The target, a Nudix hydrolase domain-containing protein from Catellatospora chokoriensis: MTDADTPRSEPQSPPATTLAGVQRVFVIPVTTDRRLLLLRHDAGTHAYWTYPTMLRGTMRTDTGTIARRLVRQHLGIETDRTHLLGILEPTRGRPRSAIYTANLTQAATDILGTRAAETGRRPAMQALVVTAATLAALDVRPHEITALLCAGGDPAQFALTLPDLASGAEAPTTP

The starting minibinder, of 75 residues: MDEEDREFIDELAALISDDREYMADVIAEDLERGPDDEEALEEFLRIYLKAAGLSEEEIEEYIRRMRRVARRLRR

Backbone model:
Amino acid sequence: MTDADTPRSEPQSPPATTLAGVQRVFVIPVTTDRRLLLLRHDAGTHAYWTYPTMLRGTMRTDTGTIARRLVRQHLGIETDRTHLLGILEPTRGRPRSAIYTANLTQAATDILGTRAAETGRRPAMQALVVTAATLAALDVRPHEITALLCAGGDPAQFALTLPDLASGAEAPTTP
Amino acid sequence: MDEEDREFIDELAALISDDREYMADVIAEDLERGPDDEEALEEFLRIYLKAAGLSEEEIEEYIRRMRRVARRLRR
């Protein structure tokens, strides 16, 4: 007996990639010449780099909007080419976080030369050649993002070619 | 940033994270961006300082000090 009470359900969307509960956004700006633009911190006898980040604030603000705001604040660039790369689960000191790439339309020297007059007390933005060897040799924080980039093999290609995981999954903002 | 404010941010970072250096930089950047980011950080810190075992009175004192630091960073 073929029974309609055993329907084949569509594969459930991966709800772990939804943006529910995300309170922090990271952005990875990627240039046309395959460099990451990261913040360099000098801590006396060593240096480390960080991915630009900010808290979401209200849970109603679209996380892609926050990623674009980060690019504008750090680089002076308006962009609509942000793509969800992944989600970090919470750890001590970091809430559930979304990671975006920002696929910039300029080479690193064009961007950083434009920002020369904005340097001061803030960490310097630095272009890093994106290879697994480079990312493994440098102290780039949080380390979980570096691991995500390297999981796809070539980090530069991975960051540029991933589909936007947030497409259609982001909760709409309400005024 | 003056030395006293940096020491406060380092103290706050150490209470909520094993990576004190990085967390201090994240907190400072959040505070510098503006009042909306400060408010979001406040909500986040109340959760994590409570989890770290601080009393409500201790948490409110940290929040008050943080607000003063934020205003100095943004001028």

The site combined exposed arginines with nonpolar surfaces at Leu55 and along the Gly93–Pro95 loop. Initially, binder Asp18 paired with target Arg92, binder Asp19 and Glu21 with Arg141, and binder Asp30 with Arg24, while the binder's third helix lay against the nonpolar surfaces. Every structure and binding effect described here was predicted by computation, not measured.

## Design 1: p.Met1Ser and p.Glu21Ser

With p.Met1Ser and p.Glu21Ser, the binder ranked far worse than the starting design, which remained the current lead. Binder Met1 had no stable partner, but Glu21, in helix 2, had made a salt bridge with target Arg141 and hydrogen bonds to target His46 and Tyr48. The variant could not be placed reliably, plausibly because serine lacks glutamate's reach and charge, although neither mutation was tested alone.

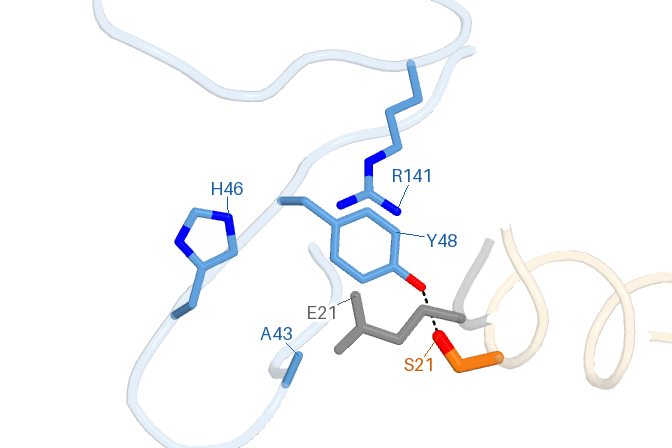
Mutation p.Glu21Ser near target His46, Tyr48 and Arg141, with the old side chain gray, the new one orange and target residues blue. Throughout, dashed lines are the polar contacts of just the one model drawn; the text goes by what most predictions agree on, which may be fewer bonds.

## Design 2: p.Asp19Asn

On its own, p.Asp19Asn ranked far worse. Binder Asp19, in the loop before helix 2, had paired with target Arg141. Asparagine has nearly the same shape yet gave no dependable complex, suggesting that the charge mattered.

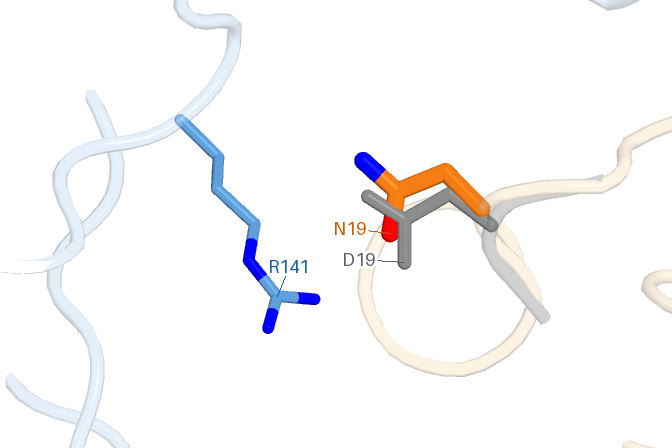
Mutation p.Asp19Asn beside target Arg141, overlaid on the earlier pose.

## Design 3: p.Asp37Gly and p.Tyr48Lys

Combining p.Asp37Gly with p.Tyr48Lys made the ranking far worse. Binder loop residue Asp37 had only grazed target Met54 and Leu55, whereas binder Tyr48, in helix 3, had rested against Arg92 and Gly93. No clear binding mode emerged. A lysine near an arginine may have been repelled, or glycine may have loosened the loop.

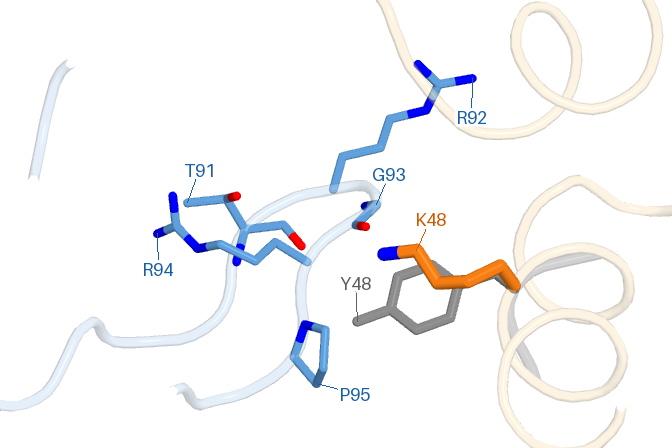
Mutation p.Tyr48Lys on the earlier pose, beside target Thr91 through Pro95.

## Design 4: p.Leu41Lys

The p.Leu41Lys design ranked about level with the current lead and was not kept. Leucine in binder helix 3 had packed against target Leu55, which lysine hardly touched. Elsewhere, binder Glu32 gained a salt bridge to Arg121 and binder Pro35 met Leu55, while binder Arg33, Ala40 and Phe44 lost contacts. The gains and losses may have cancelled.

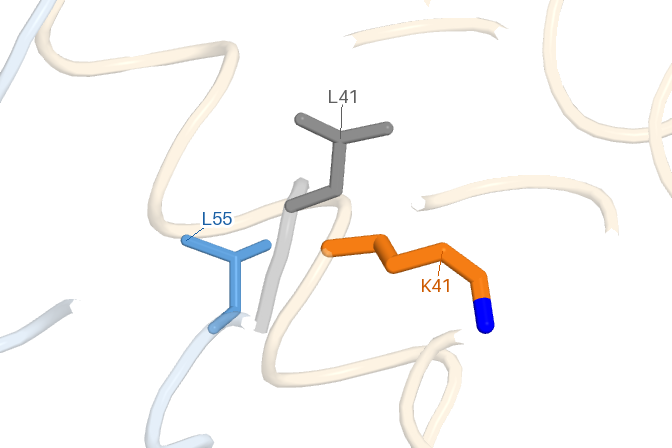
Mutation p.Leu41Lys beside target Leu55.

## Design 5: p.Asp18Gln and p.Asp25Leu

Together, p.Asp18Gln and p.Asp25Leu ranked far worse. Binder Asp18 had formed a salt bridge with target Arg92, and binder Asp25 had hydrogen-bonded to target His41 and Tyr48. Glutamine is uncharged and leucine's side chain cannot hydrogen-bond, so either could account for the variant's uncertain placement.

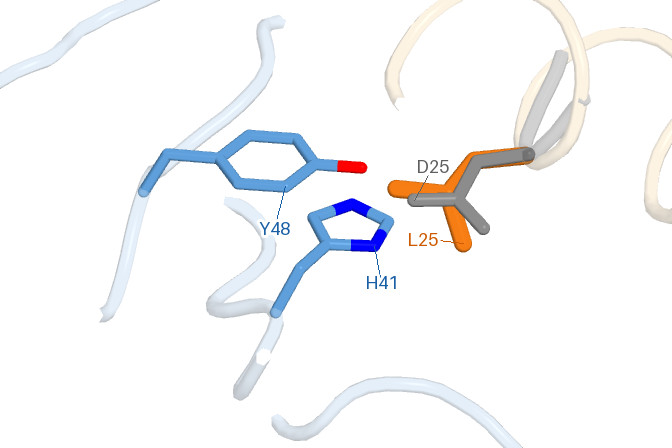
Mutation p.Asp25Leu near target His41 and Tyr48, superimposed on the earlier pose.

## Design 6: p.Leu15Phe

A far worse ranking followed p.Leu15Phe. Binder Leu15, in helix 1, had bonded to target Arg92 through its backbone, which phenylalanine shares, so this contact did not explain the lack of a convincing pose. Perhaps the larger ring disturbed local packing.

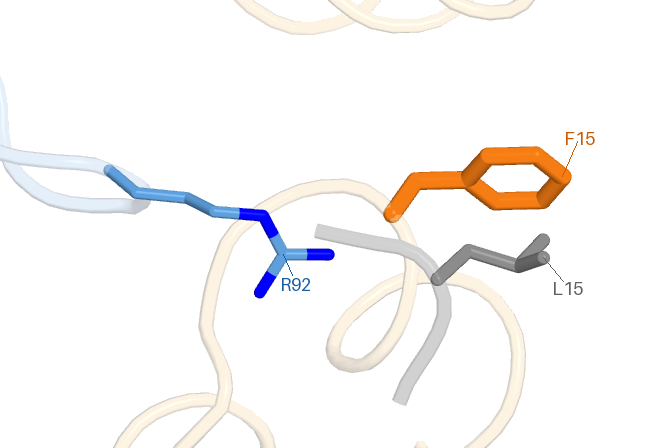
Mutation p.Leu15Phe near target Arg92.

## Design 7: p.Phe44Gln

The p.Phe44Gln design ranked far better and became the current lead. Phenylalanine in binder helix 3 had lain against target Gly93 and Pro95. Glutamine kept the Pro95 contact and added a hydrogen bond to target Gln23, although binder Ile16 and Ser17 lost their backbone bonds to Gly93 and Arg92. The position seemed to suit a side chain that could pack along its length and present a polar tip.

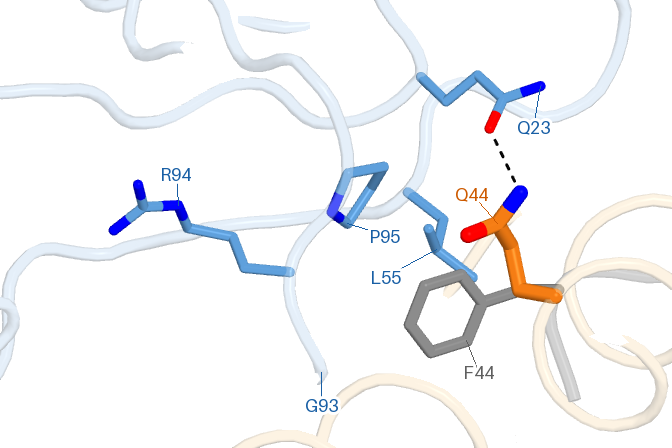
Mutation p.Phe44Gln among target Gln23, Leu55, Gly93 and Pro95.

## Design 8: p.Ser17Asp

Added to the new lead, p.Ser17Asp ranked far worse. Binder loop residue Ser17 had merely brushed target Arg92, and the variant's position was unresolved, so the contacts offered little explanation. Another acid beside binder Asp18 and Asp19 may have distorted the loop, despite the nearby arginine.

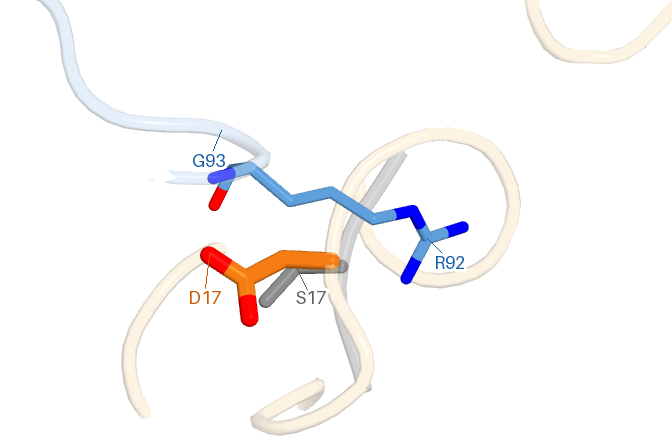
Mutation p.Ser17Asp on the earlier pose, near target Arg92 and Gly93.

## Design 9: p.Gly34Leu and p.Gln44Ser

The pair p.Gly34Leu and p.Gln44Ser ranked far worse than the current lead. No reliable complex was predicted. Serine was probably too short to reach target Gln23 and Pro95 as binder Gln44 had. Alternatively, replacing binder Gly34, which had lightly touched target Met54, could have strained its loop.

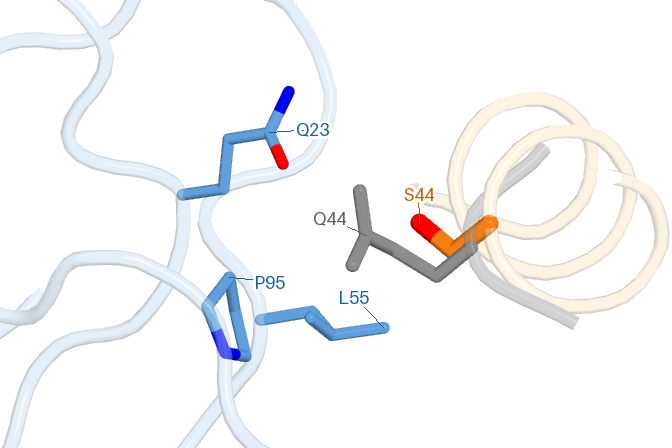
Mutation p.Gln44Ser overlaid on the earlier pose, with target Gln23, Leu55 and Pro95.

## Design 10: p.Asp19Ala and p.Asp30Tyr

Introducing p.Asp19Ala and p.Asp30Tyr left the binder ranking far worse. Binder Asp19 had paired with target Arg141, while binder Asp30, in helix 2, had paired with Arg24 and leaned on Leu55. Removing these charges probably cost the variant a well-defined pose, but their shares could not be separated.

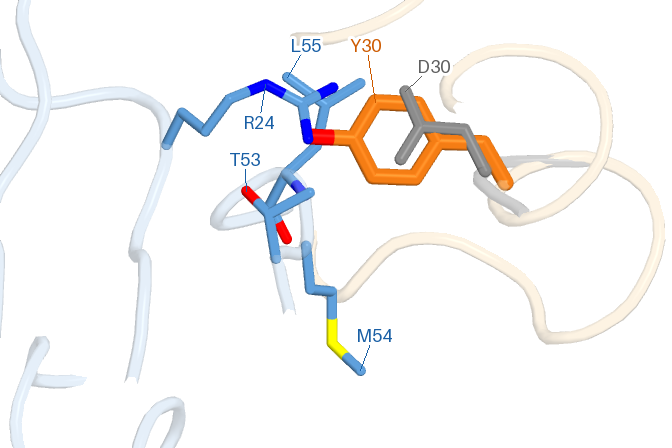
Mutation p.Asp30Tyr on the earlier pose, near target Arg24 and Thr53 through Leu55.

## Design 11: p.Arg33Met and p.Leu41Phe

The design carrying p.Arg33Met and p.Leu41Phe ranked far worse. Binder Arg33, in helix 2, had made a backbone hydrogen bond to target Gln73, and binder Leu41 had packed against Leu55. Both replacements were hydrophobic, but with no trustworthy pose, the cause remained open.

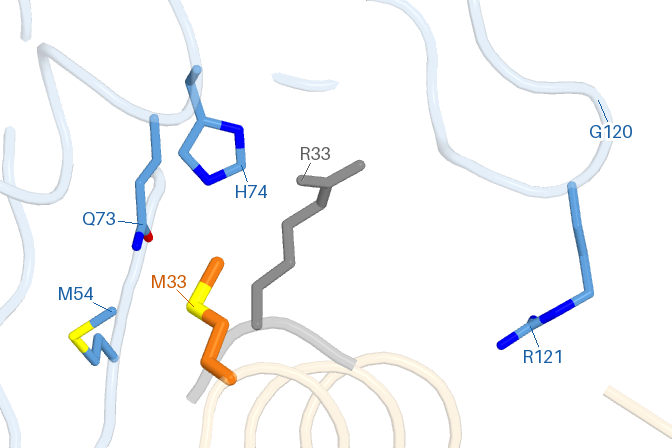
Mutation p.Arg33Met near target Met54, Gln73 and Arg121.

## Design 12: p.Leu15Ile and p.Tyr48Phe

With p.Leu15Ile and p.Tyr48Phe, the binder ranked better and became the current lead, retaining Gln44. Binder Ile15 preserved the backbone bond to target Arg92. Binder Tyr48 had contacted Gly93 and hydrogen-bonded to the Arg94 backbone; phenylalanine lost that bond but packed along target Gly93, Arg94 and Pro95.

Binder Ile16 also regained its bond to Gly93, binder Asp37 met Thr58, and binder Gln44 exchanged its Gln23 hydrogen bond for packing. The ring at position 48 appeared to matter more than the hydroxyl, though neither mutation could be credited alone.

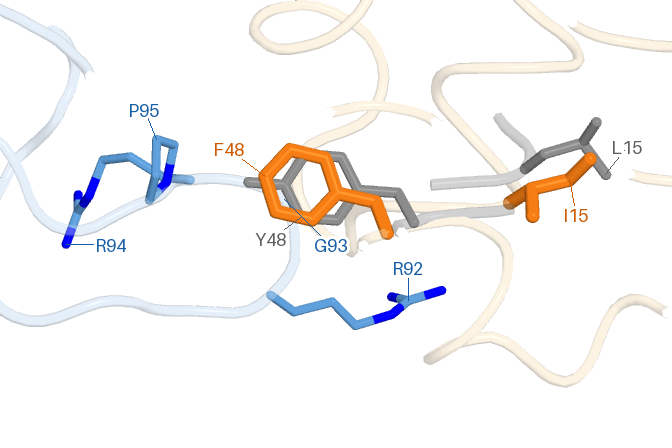
Mutations p.Tyr48Phe and p.Leu15Ile around target Arg92 through Pro95.

## Design 13: p.Asp25Tyr and p.Asp30Glu

The ranking was far worse after p.Asp25Tyr and p.Asp30Glu, both in binder helix 2. Asp25 had bonded to target His41 and Tyr48, and Asp30 had engaged target Arg24 and Leu55. The variant's placement was doubtful. Tyrosine's bulk or glutamate's extra length could each have spoiled the fit.

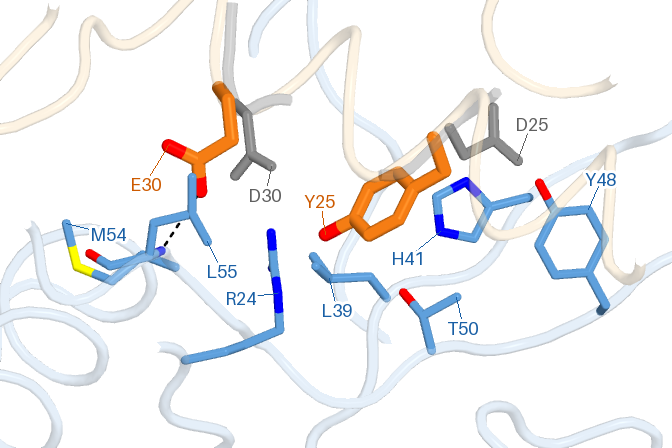
Mutations p.Asp25Tyr and p.Asp30Glu near target Arg24, His41, Tyr48 and Leu55.

## Design 14: p.Glu39Asp

Mutation p.Glu39Asp left the ranking essentially unchanged and was not retained. Either acid at this position in binder helix 3 only skimmed target Thr58, so shortening it probably changed little.

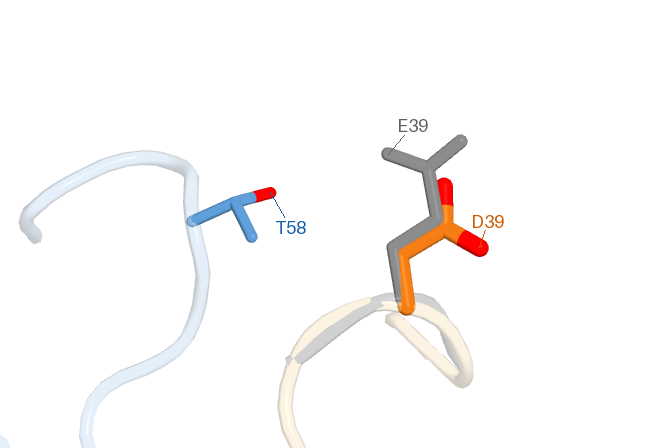
Mutation p.Glu39Asp beside target Thr58.

## Design 15: p.Asp25Tyr and p.Glu60Asp

Pairing p.Asp25Tyr with p.Glu60Asp ranked better, and both entered the current lead. Binder residue 25 gave up hydrogen bonds to target His41 and Tyr48, but its new ring packed against His41 and reached Pro123. Binder residue 60, in helix 4, had no lasting target contact before or after, making tyrosine the likelier, though unproven, contributor. Since Tyr25 was tolerated here, Glu30 became the main suspect in design 13.

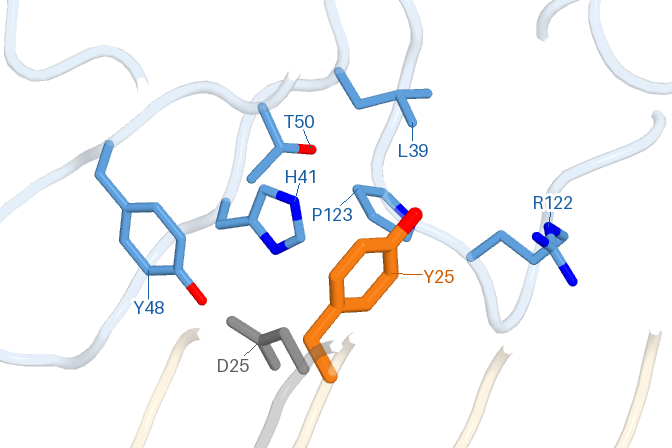
Mutation p.Asp25Tyr among target Leu39, His41, Tyr48 and Pro123.

## Design 16: p.Tyr22His and p.Glu39Asp

The combination of p.Tyr22His and p.Glu39Asp ranked about the same, so the current lead stood. In binder helix 2, histidine kept tyrosine's packing against target Thr50 and Arg141 and added Pro142, while the shorter binder Asp39 largely withdrew from Thr58. New hydrogen bonds from binder Glu21 to target Tyr48 and from binder Asp30 to the Leu55 backbone brought no evident net benefit.

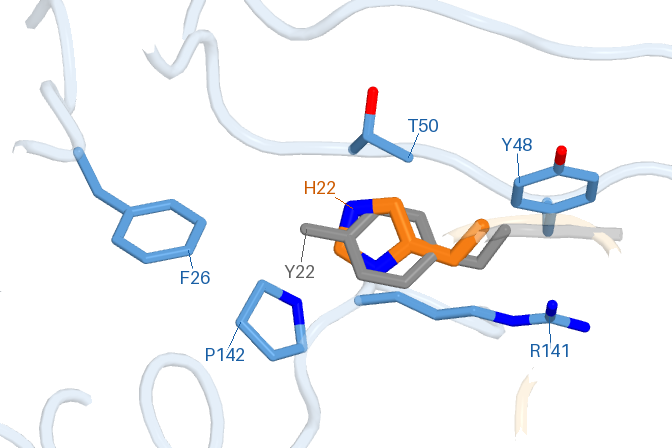
Mutation p.Tyr22His near target Thr50, Arg141 and Pro142.

## The final design

Design 15 was the best overall and ranked far better than the start, with a confidently predicted interface. It carried p.Leu15Ile, p.Asp25Tyr, p.Phe44Gln, p.Tyr48Phe and p.Glu60Asp.

Its sequence: MDEEDREFIDELAAIISDDREYMAYVIAEDLERGPDDEEALEEQLRIFLKAAGLSEEEIDEYIRRMRRVARRLRR

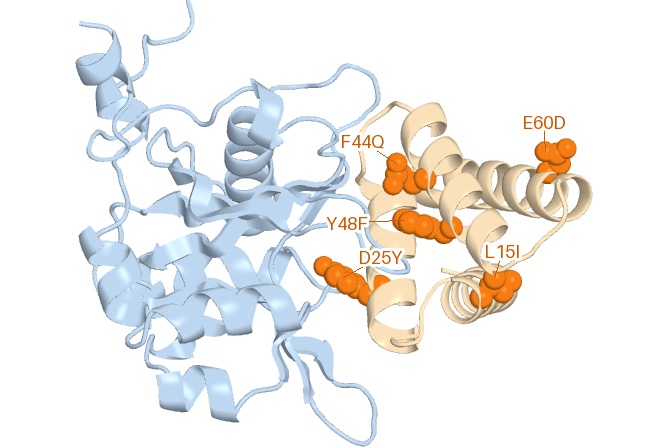
The whole final complex, with the target pale blue, the binder pale orange and side chains that differ from the start as orange spheres.

The predictions favored a binder with aspartates at 18, 19 and 30, facing target Arg92, Arg141 and Arg24, and glutamate at 21, against target His46 and Tyr48. Of these, only Asp19 was tested alone. Around the acids, they favored rings: tyrosine or histidine at 22, tyrosine at 25 against target His41 and Pro123, and phenylalanine at 48 on the target's Gly93 loop. The clearest single gain came from glutamine at 44, between target Gln23 and Pro95.

They disfavored neutralizing binder Asp19, adding aspartate at 17 and placing phenylalanine at 15, where leucine and isoleucine both served. Less directly, paired mutations argued against lengthening Asp30, shortening Glu21 or Gln44, and putting lysine at 48. Predicted binding to this arginine-rich site appeared to depend on precisely placed acids, supported by close packing around them.